# Side-chain replacements in an antibody Fv modelled against coproporphyrinogen III oxidase

The surface covered by this antibody Fv was a largely helical patch, with an adjoining loop and strand, on oxygen-independent coproporphyrinogen III oxidase from Gammaproteobacteria. The sequence used may represent a single domain. All structures and outcomes described here were computed, and none was measured experimentally.

Target sequence: MLRGLRLSADDALRAELIQQLMCQGRADVAALAQRHAIDFATYFHDELQALAPLCADGLADYRDGTIQATARGRPLLRLIAMCFDRYLRQPAQPAPYSRAI

Starting Fv, which served as the first lead: VH: DVQLQESGPSLVKPSQTLSLTCSVTGDSSNLILWSWIRKFPGNRLEYMGYVDFAGYVEYNPSLKSRISITRDTSKNQYYLDLNSVTTEDTATYYCANLHYGYWGQGTLVTVSA VL: DIVLTQSPATLSVTPGNSVSLSCRASQSVSSYLHWYQQKSHESPRLLIKAASTRLSGIPSRFSGSGSGTDFTLSINSVETEDFGMYFCQQSLVSPPTFGGGTKLEIK

Folding the sequences together gives this model.
């Protein structure tokens, strides 16, 4: 192994969320937040701003502690899940939004 | 330009429910979550909880049995209910959007017999 | 809960001098550490997000540094308008918590 990768707690959290969405079409974000001891909407503020128009377009539902794809959104699971990929979301964005309060 | 303003009673008796309203004015279309924070005598700040654009709530565990945060999006208002108050709940209460750093002016609530 | 310990509790400074305020977390908060200023009878004002990102409209004499458990707010050439309370706040671990504050006062 020429170079090892180290996964931060943030990387692990995001991977868990993305995997739930990709594999199940839904994520129990209340349980995820509780297991990782985070405030979900504060932690993922910028990601939820990206998700909001997908919800408005009827591709995803975010309610009752769950994010899930609708029937219309199931073909676009990768689009929904990529809202939570740090490496796709953060290049060149004006600073202070990510996990700021 | 966004403004937040707290309103509600300034005096509440022990064992009653403290109920506050946060009214949001101006262009708030970018705001997706609203938090309640209180400042005790002696300058200690405590995060109480939030509600987001989809109605998801998260509460400080220390308050979980007594707190409720709700919203009325048609009025652009956000509500705090804190049940069974004691004198230890005396504080200045703020509503805020913490991501952008928007805070209301704060309202002092005194819990006293 | 993550405890944020701010030091010193009170810092007396002559305007024009530079100061550093410390915030130490009881466990790593990565870069999820934010700085506020609060003057008497005012609401908190967000100065620095994510350890080092200064908000728009905040004077360049304010800067933040650190990661993990040790964080510093620096004020170069303190102005008379800078006196007041300074708080740190973490948003990594639920529940979010605030430090006890540092009072910056005129010497």
């Amino acid at each position: 192994m020429l170079r090892g990768l180290r996964l931060s707690a943030d990387d692990a959290l995001r991977a868990e969320l993305i995997q739930q969405l990709m594999c199940q079409g839904r994520a129990d974000v209340a349980a995820l937040a509780q297991r990782h001891a985070i405030d979900f909407a504060t932690y993922f503020h910028d990601e939820l701003q990206a998700l909001a128009p997908l919800c408005a377009d009827g591709l995803a539902d975010y309610r009752d502690g769950t994010i899930q794809a609708t029937a219309r959104g199931r073909p676009l699971l990768r689009l929904i899940a990529m809202c939570f990929d740090r490496y796709l979301r953060q290049p060149a964005q004006p600073a202070p939004y990510s996990r700021a309060i | 330009d966004v403004q937040l303003q707290e309103s509600g009673p300034s005096l509440v008796k022990p064992s009653q429910t403290l109920s506050l309203t946060c009214s949001v004015t101006g262009d708030s279309s970018n705001l997706i979550l609203w938090s309640w924070i209180r400042k005790f005598p002696g300058n200690r700040l405590e995060y109480m909880g939030y509600v987001d654009f989809a109605g998801y709530v998260e509460y400080n565990p220390s308050l979980k049995s007594r707190i409720s945060i709700t919203r009325d999006t048609s009025k652009n208002q956000y509500y705090l209910d804190l049940n069974s108050v004691t004198t230890e709940d005396t504080a200045t209460y703020y509503c805020a959007n913490l991501h952008y750093g928007y805070w209301g002016q704060g309202t002092l609530v005194t819990v006293s017999a | 809960d993550i405890v944020l310990t701010q030091s010193p509790a009170t810092l007396s400074v002559t305007p024009g001098n530079s100061v550093s305020l410390s915030c130490r977390a009881s466990q790593s908060v990565s870069s999820y550490l934010h700085w506020y200023q609060q003057k008497s009878h005012e609401s908190p004002r967000l100065l620095i997000k994510a350890a080092s990102t200064r908000l728009s409209g905040i004077p360049s004499r304010f800067s933040g540094s650190g990661s993990g458990t040790d964080f510093t707010l620096s004020i170069n050439s303190v102005e008379t308008e800078d006196f007041g309370m300074y708080f740190c706040q973490q948003s990594l671990v639920s529940p979010p918590t605030f430090g006890g504050g540092t009072k910056l006062e005129i010497k």

Residues were numbered sequentially along each chain. Antibody residues are marked VH or VL, and all others belong to the target.

## 1. VL serine 91 to aspartate

VL Ser91, in CDR-L3, only grazed Thr42. The predicted affinity of the aspartate candidate came out behind the current lead, and it was dropped. No reliable binding geometry emerged, so the cause was uncertain, although an added negative charge may have been unwelcome in the vicinity of Asp39.

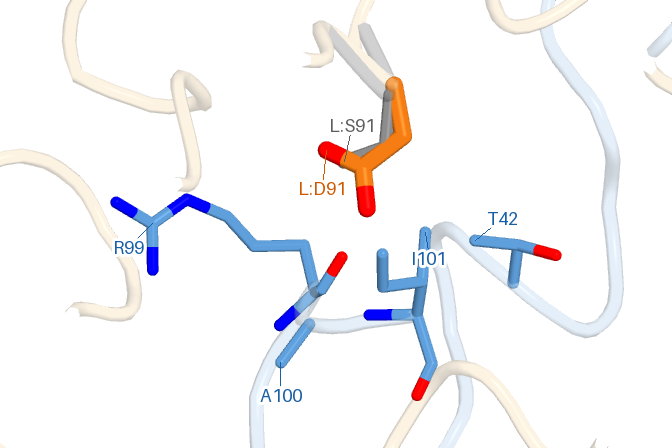
VL serine 91 to aspartate is overlaid on the earlier design's pose near Thr42, Arg99, Ala100 and Ile101, with the old side chain gray, the new one orange and target residues blue. Each close-up shows one of several predicted models, with close polar atoms joined by dashes; the text counts only contacts that most of the models share.

## 2. VH leucine 33 to arginine

VH Leu33, in CDR-H1, rested against Ala41 and His45. Carrying arginine, the antibody was impaired in predicted binding, and the leucine was retained. The candidate could not be placed with confidence, but a long, charged side chain was plausibly a poor substitute for a compact hydrophobic contact.

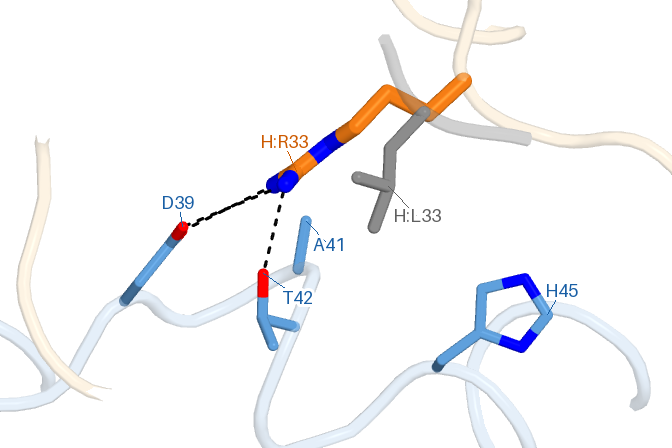
VH leucine 33 to arginine is shown with Asp39, Ala41, Thr42 and His45.

## 3. VL serine 94 to asparagine

VL Ser94, in CDR-L3, lay against Asp39 and shared a main-chain hydrogen bond with Ala37. Once asparagine was introduced, the modelled interaction was undermined, and the replacement was discarded. The binding geometry was again unresolved, leaving crowding of this close approach as a tentative explanation.

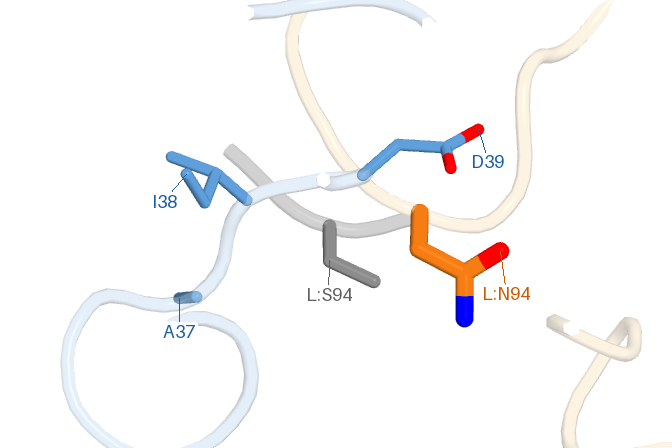
VL serine 94 to asparagine is shown with Ala37, Ile38 and Asp39.

## 4. VL serine 30 to arginine

VL Ser30, in CDR-L1, had no persistent contact with the target. The arginine candidate had higher predicted affinity and became the current lead. VL Arg30 lay against Tyr43 and hydrogen-bonded to it, while the antibody shifted and VL Pro96 loosened from Asp39. The longer side chain probably helped by spanning a gap that serine could not.

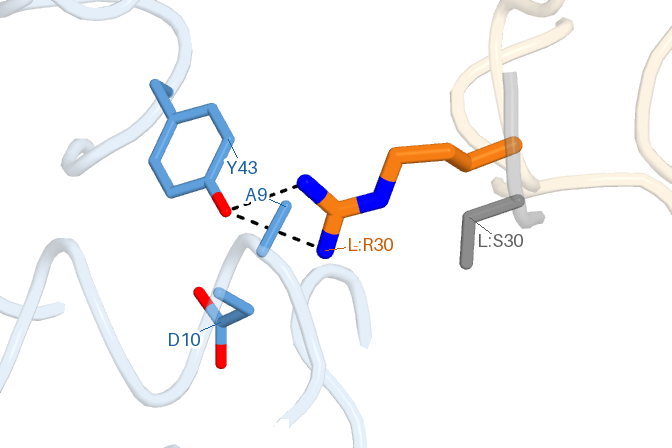
VL serine 30 to arginine is shown with Ala9, Asp10 and Tyr43.

## 5. VH glutamate 58 to asparagine

VH Glu58, in CDR-H2, made marginal contact with the like-charged Asp39. Binding was predicted to improve with asparagine, and this candidate took over as the current lead. VH Asn58 hydrogen-bonded to Asp39, the pose adjusted, and VL Tyr32 gained a hydrogen bond to Tyr43. Exchanging a repulsive carboxylate for a neutral donor was the likely benefit.

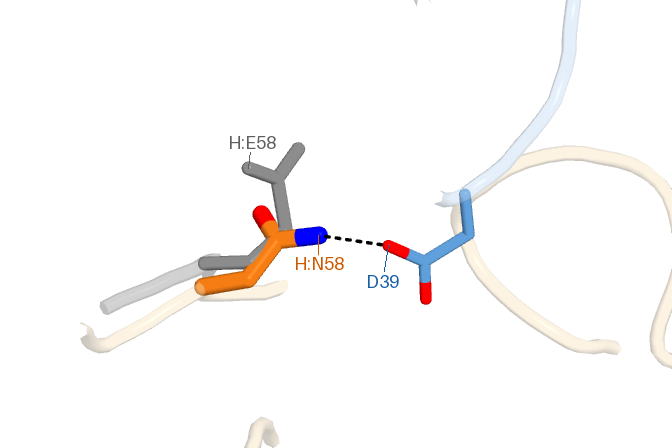
VH glutamate 58 to asparagine is shown with Asp39.

## 6. VH valine 57 to threonine

VH Val57, in CDR-H2, did not engage the target consistently. The computed affinity of the threonine candidate came out about even with the current lead, which was kept. Threonine also stayed clear of the target, probably explaining the neutral result, although the pose moved and VL Leu92 lost its packing against Ile38.

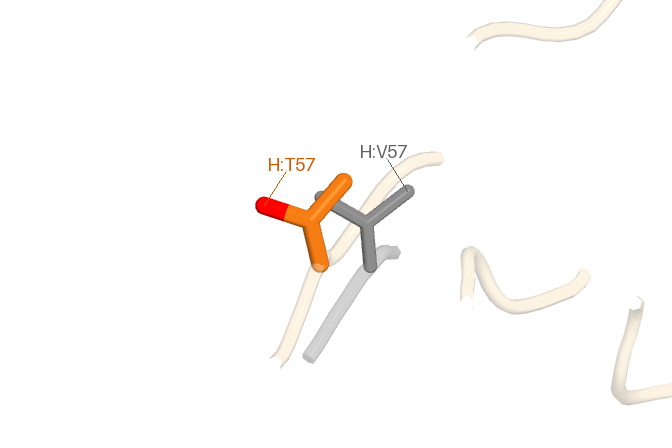
VH valine 57 to threonine is shown with no target residue near enough to be drawn.

## 7. VL tyrosine 32 to phenylalanine and VL valine 93 to alanine

VL Tyr32, in CDR-L1, both contacted and hydrogen-bonded to Tyr43, while VL Val93, in CDR-L3, brushed Ala37 and Asp39. Carrying both replacements, the antibody was improved in predicted binding and became the current lead. VL Phe32 kept the ring contact without the hydrogen bond, and VL Ala93 lightly touched Ala37, Ile38 and Asp39. The hydroxyl thus appeared dispensable, but the contacts did not explain the gain, and neither replacement could be credited alone.

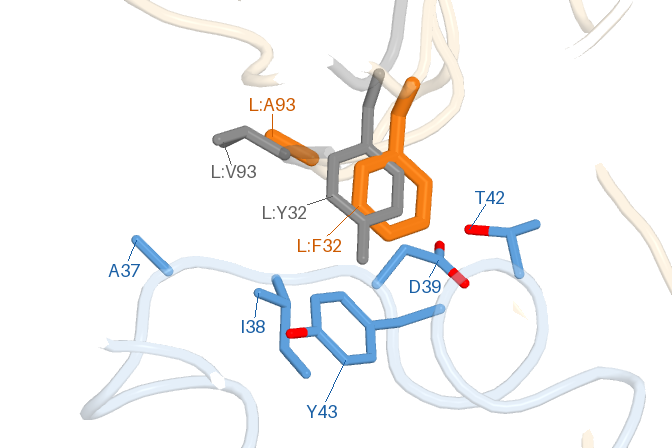
VL tyrosine 32 to phenylalanine and VL valine 93 to alanine are shown with Ala37, Ile38, Asp39, Thr42 and Tyr43.

## 8. VL serine 91 to tryptophan and VL proline 96 to isoleucine

In CDR-L3, VL Ser91 now formed a backbone hydrogen bond to Thr42, and VL Pro96 skimmed Asp39. With both replacements made, the modelled interaction was preserved at roughly the level of the current lead, and neither was adopted. VL Trp91 kept the hydrogen bond and leaned on Thr42, as did VH Tyr50, whereas VL Ile96 scarcely reached it. The tolerance of tryptophan in this pair suggested that the earlier aspartate had suffered from charge rather than size.

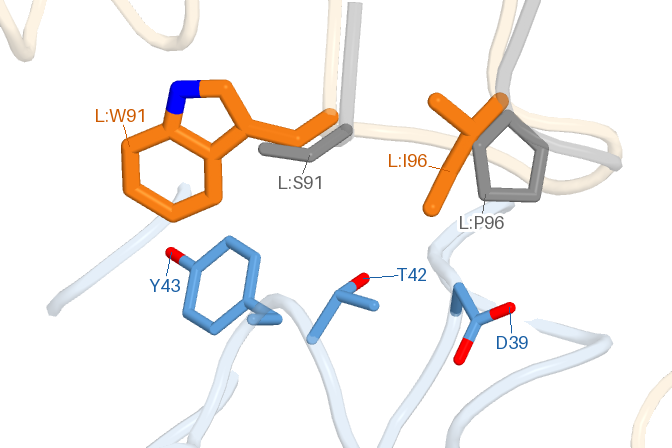
VL serine 91 to tryptophan and VL proline 96 to isoleucine are shown with Asp39, Thr42 and Tyr43.

## 9. VH tyrosine 102 to aspartate

VH Tyr102, in CDR-H3, made no lasting target contact. The aspartate candidate had similar predicted affinity to the current lead and was not carried forward. Aspartate was equally unengaged, which presumably allowed so marked a change in chemistry to pass unnoticed.

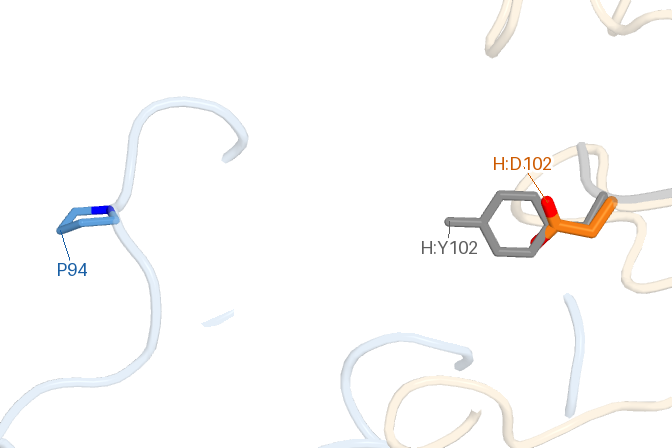
VH tyrosine 102 to aspartate is shown with Pro94.

## 10. VL phenylalanine 32 to arginine

VL Phe32 lay against Tyr43. Predicted binding held steady with arginine, and the current lead stood. VL Arg32 maintained that contact and hydrogen-bonded to the Tyr43 backbone, while VH Asn97 gained a hydrogen bond to His45. However, the new positive charge sat close to Arg14, and repulsion may have offset these gains.

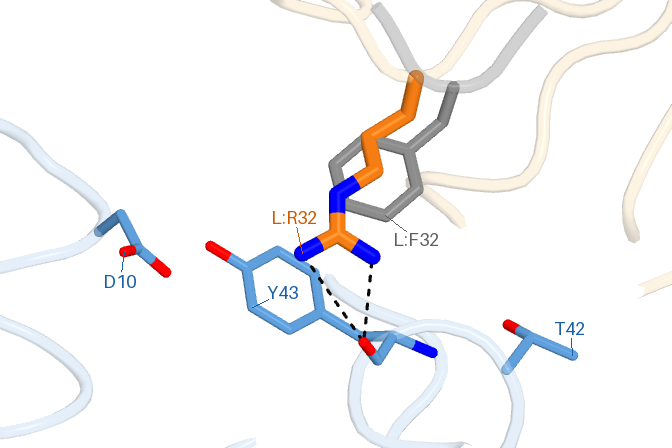
VL phenylalanine 32 to arginine is shown with Asp10, Thr42 and Tyr43.

## 11. VH asparagine 30 to threonine

VH Asn30, in CDR-H1, formed a backbone hydrogen bond to Gln49. The expected affinity of the threonine candidate came out level with the current lead, so asparagine remained. Threonine touched Gln49 only faintly, suggesting that the lost bond had contributed little.

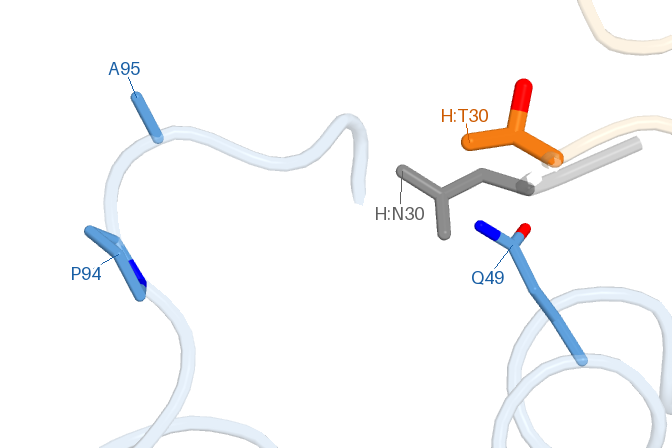
VH asparagine 30 to threonine is shown with Gln49, Pro94 and Ala95.

## 12. VH tyrosine 50 to methionine and VL phenylalanine 32 to asparagine

VH Tyr50, in CDR-H2, covered Asp39 and Ala41 and hydrogen-bonded to Asp39, while VL Phe32 contacted Tyr43. Carrying both replacements, the antibody was impaired in predicted binding, and the pair was rejected. VH Met50 retained only Ala41, VL Asn32 disengaged, and the backbone hydrogen bond between VL Ser91 and Thr42 disappeared. Methionine lacked the hydroxyl and asparagine probably lacked the reach, but their separate costs could not be determined.

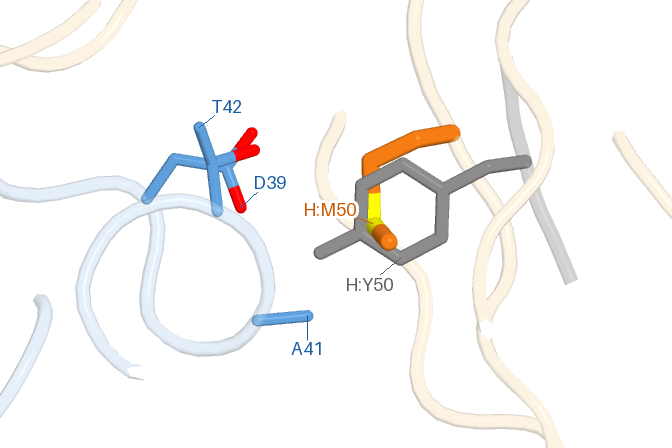
VH tyrosine 50 to methionine is shown with Asp39, Ala41 and Thr42.

## 13. VH tyrosine 56 to phenylalanine

VH Tyr56, in CDR-H2, by now only brushed Tyr62 and Gly65. Once phenylalanine was introduced, the computed interaction was essentially preserved, and the current lead was retained. The new ring had no persistent target contact, implying that those light touches had mattered little.

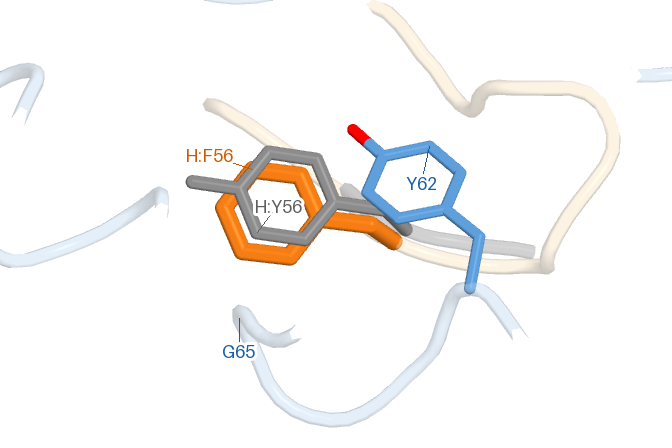
VH tyrosine 56 to phenylalanine is shown with Tyr62 and Gly65.

## 14. VL leucine 92 to isoleucine

VL Leu92, in CDR-L3, sat against Ile38 and Tyr43 and shared a main-chain hydrogen bond with Asp39. The isoleucine candidate was similar to the current lead in predicted affinity and was set aside. It lost Ile38 but kept Tyr43 and the hydrogen bond, which were probably the more important interactions.

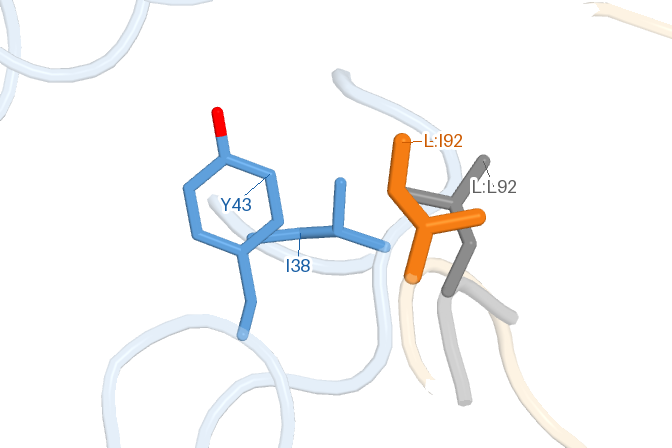
VL leucine 92 to isoleucine is shown with Ile38 and Tyr43.

## 15. VL proline 96 to leucine

VL Pro96 still made only glancing contact with Asp39. Binding was predicted to improve with leucine, and this candidate became the current lead. VL Leu96 settled against Thr42, although VL Ser94 lost its packing against Asp39. Leucine, branching farther from the backbone, may have reached Thr42 better than isoleucine had, though isoleucine was examined only alongside VL Trp91.

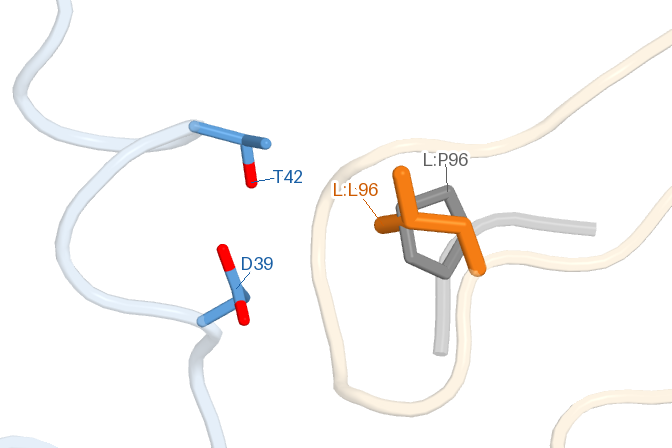
VL proline 96 to leucine is shown with Asp39 and Thr42.

## 16. VH alanine 54 to tryptophan

VH Ala54, in CDR-H2, rested on Tyr62. The modelled affinity of the tryptophan candidate came out about even with the current lead, and alanine was kept. The indole spread across Leu48, Leu51, Ala52, Cys55 and Tyr62, and VH His99 gained a hydrogen bond to Asp46. However, VH Asp52 and VH Phe53 both lost hold of Tyr62, so the bulk apparently traded existing contacts for new ones.

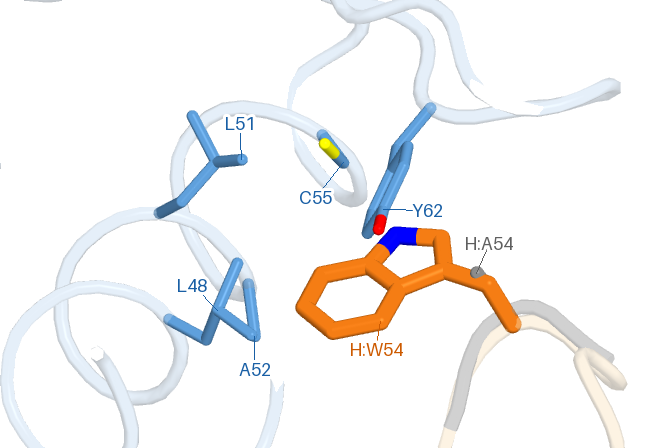
VH alanine 54 to tryptophan is shown with Leu48, Leu51, Ala52, Cys55 and Tyr62.

## The resulting design and the preferences of the target

Candidate 15 was the best overall, combining VH Asn58 with VL Arg30, Phe32, Ala93 and Leu96. It was predicted to bind far better than the starting Fv, and its interface was modelled with confidence.

Final sequence: VH: DVQLQESGPSLVKPSQTLSLTCSVTGDSSNLILWSWIRKFPGNRLEYMGYVDFAGYVNYNPSLKSRISITRDTSKNQYYLDLNSVTTEDTATYYCANLHYGYWGQGTLVTVSA VL: DIVLTQSPATLSVTPGNSVSLSCRASQSVRSFLHWYQQKSHESPRLLIKAASTRLSGIPSRFSGSGSGTDFTLSINSVETEDFGMYFCQQSLASPLTFGGGTKLEIK

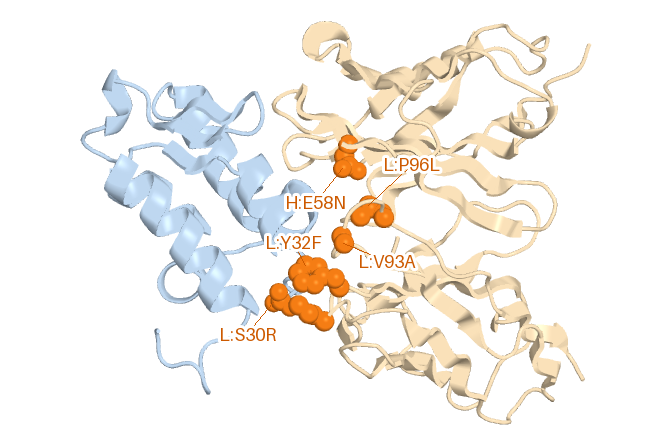
The whole final complex is shown with the target pale blue, the antibody pale orange and side chains differing from the start as orange spheres.

Around Asp39, the predictions favored neutral hydrogen-bond donors, supplied by VH Tyr50, VH Asn58 and the small VL Ser94. At Tyr43, they favored side chains with enough reach, namely VL Arg30 and Phe32, alongside the aliphatic VL Leu92. VL Phe32 also contacted Ala100 and Ile101 in the final model, while Thr42 was met by the hydrophobic VL Leu96 and a backbone hydrogen bond from VL Ser91.

The helical face from Ala41 to Ala52 was covered by the hydrophobic VH Ile32, Leu33 and Phe53, with VH His99 and Tyr100 hydrogen-bonding to His45 and Gln49, and VH Asp52 to Tyr62. Of these, only VH Leu33 was varied. Extra bulk at VH 54 and positive charge at VL 32 brought no predicted gain. The predictions favored avoiding acidic residues at VH 58 and VL 91, arginine at VH 33, asparagine at VL 94, and the joint loss of the aromatic rings at VH 50 and VL 32.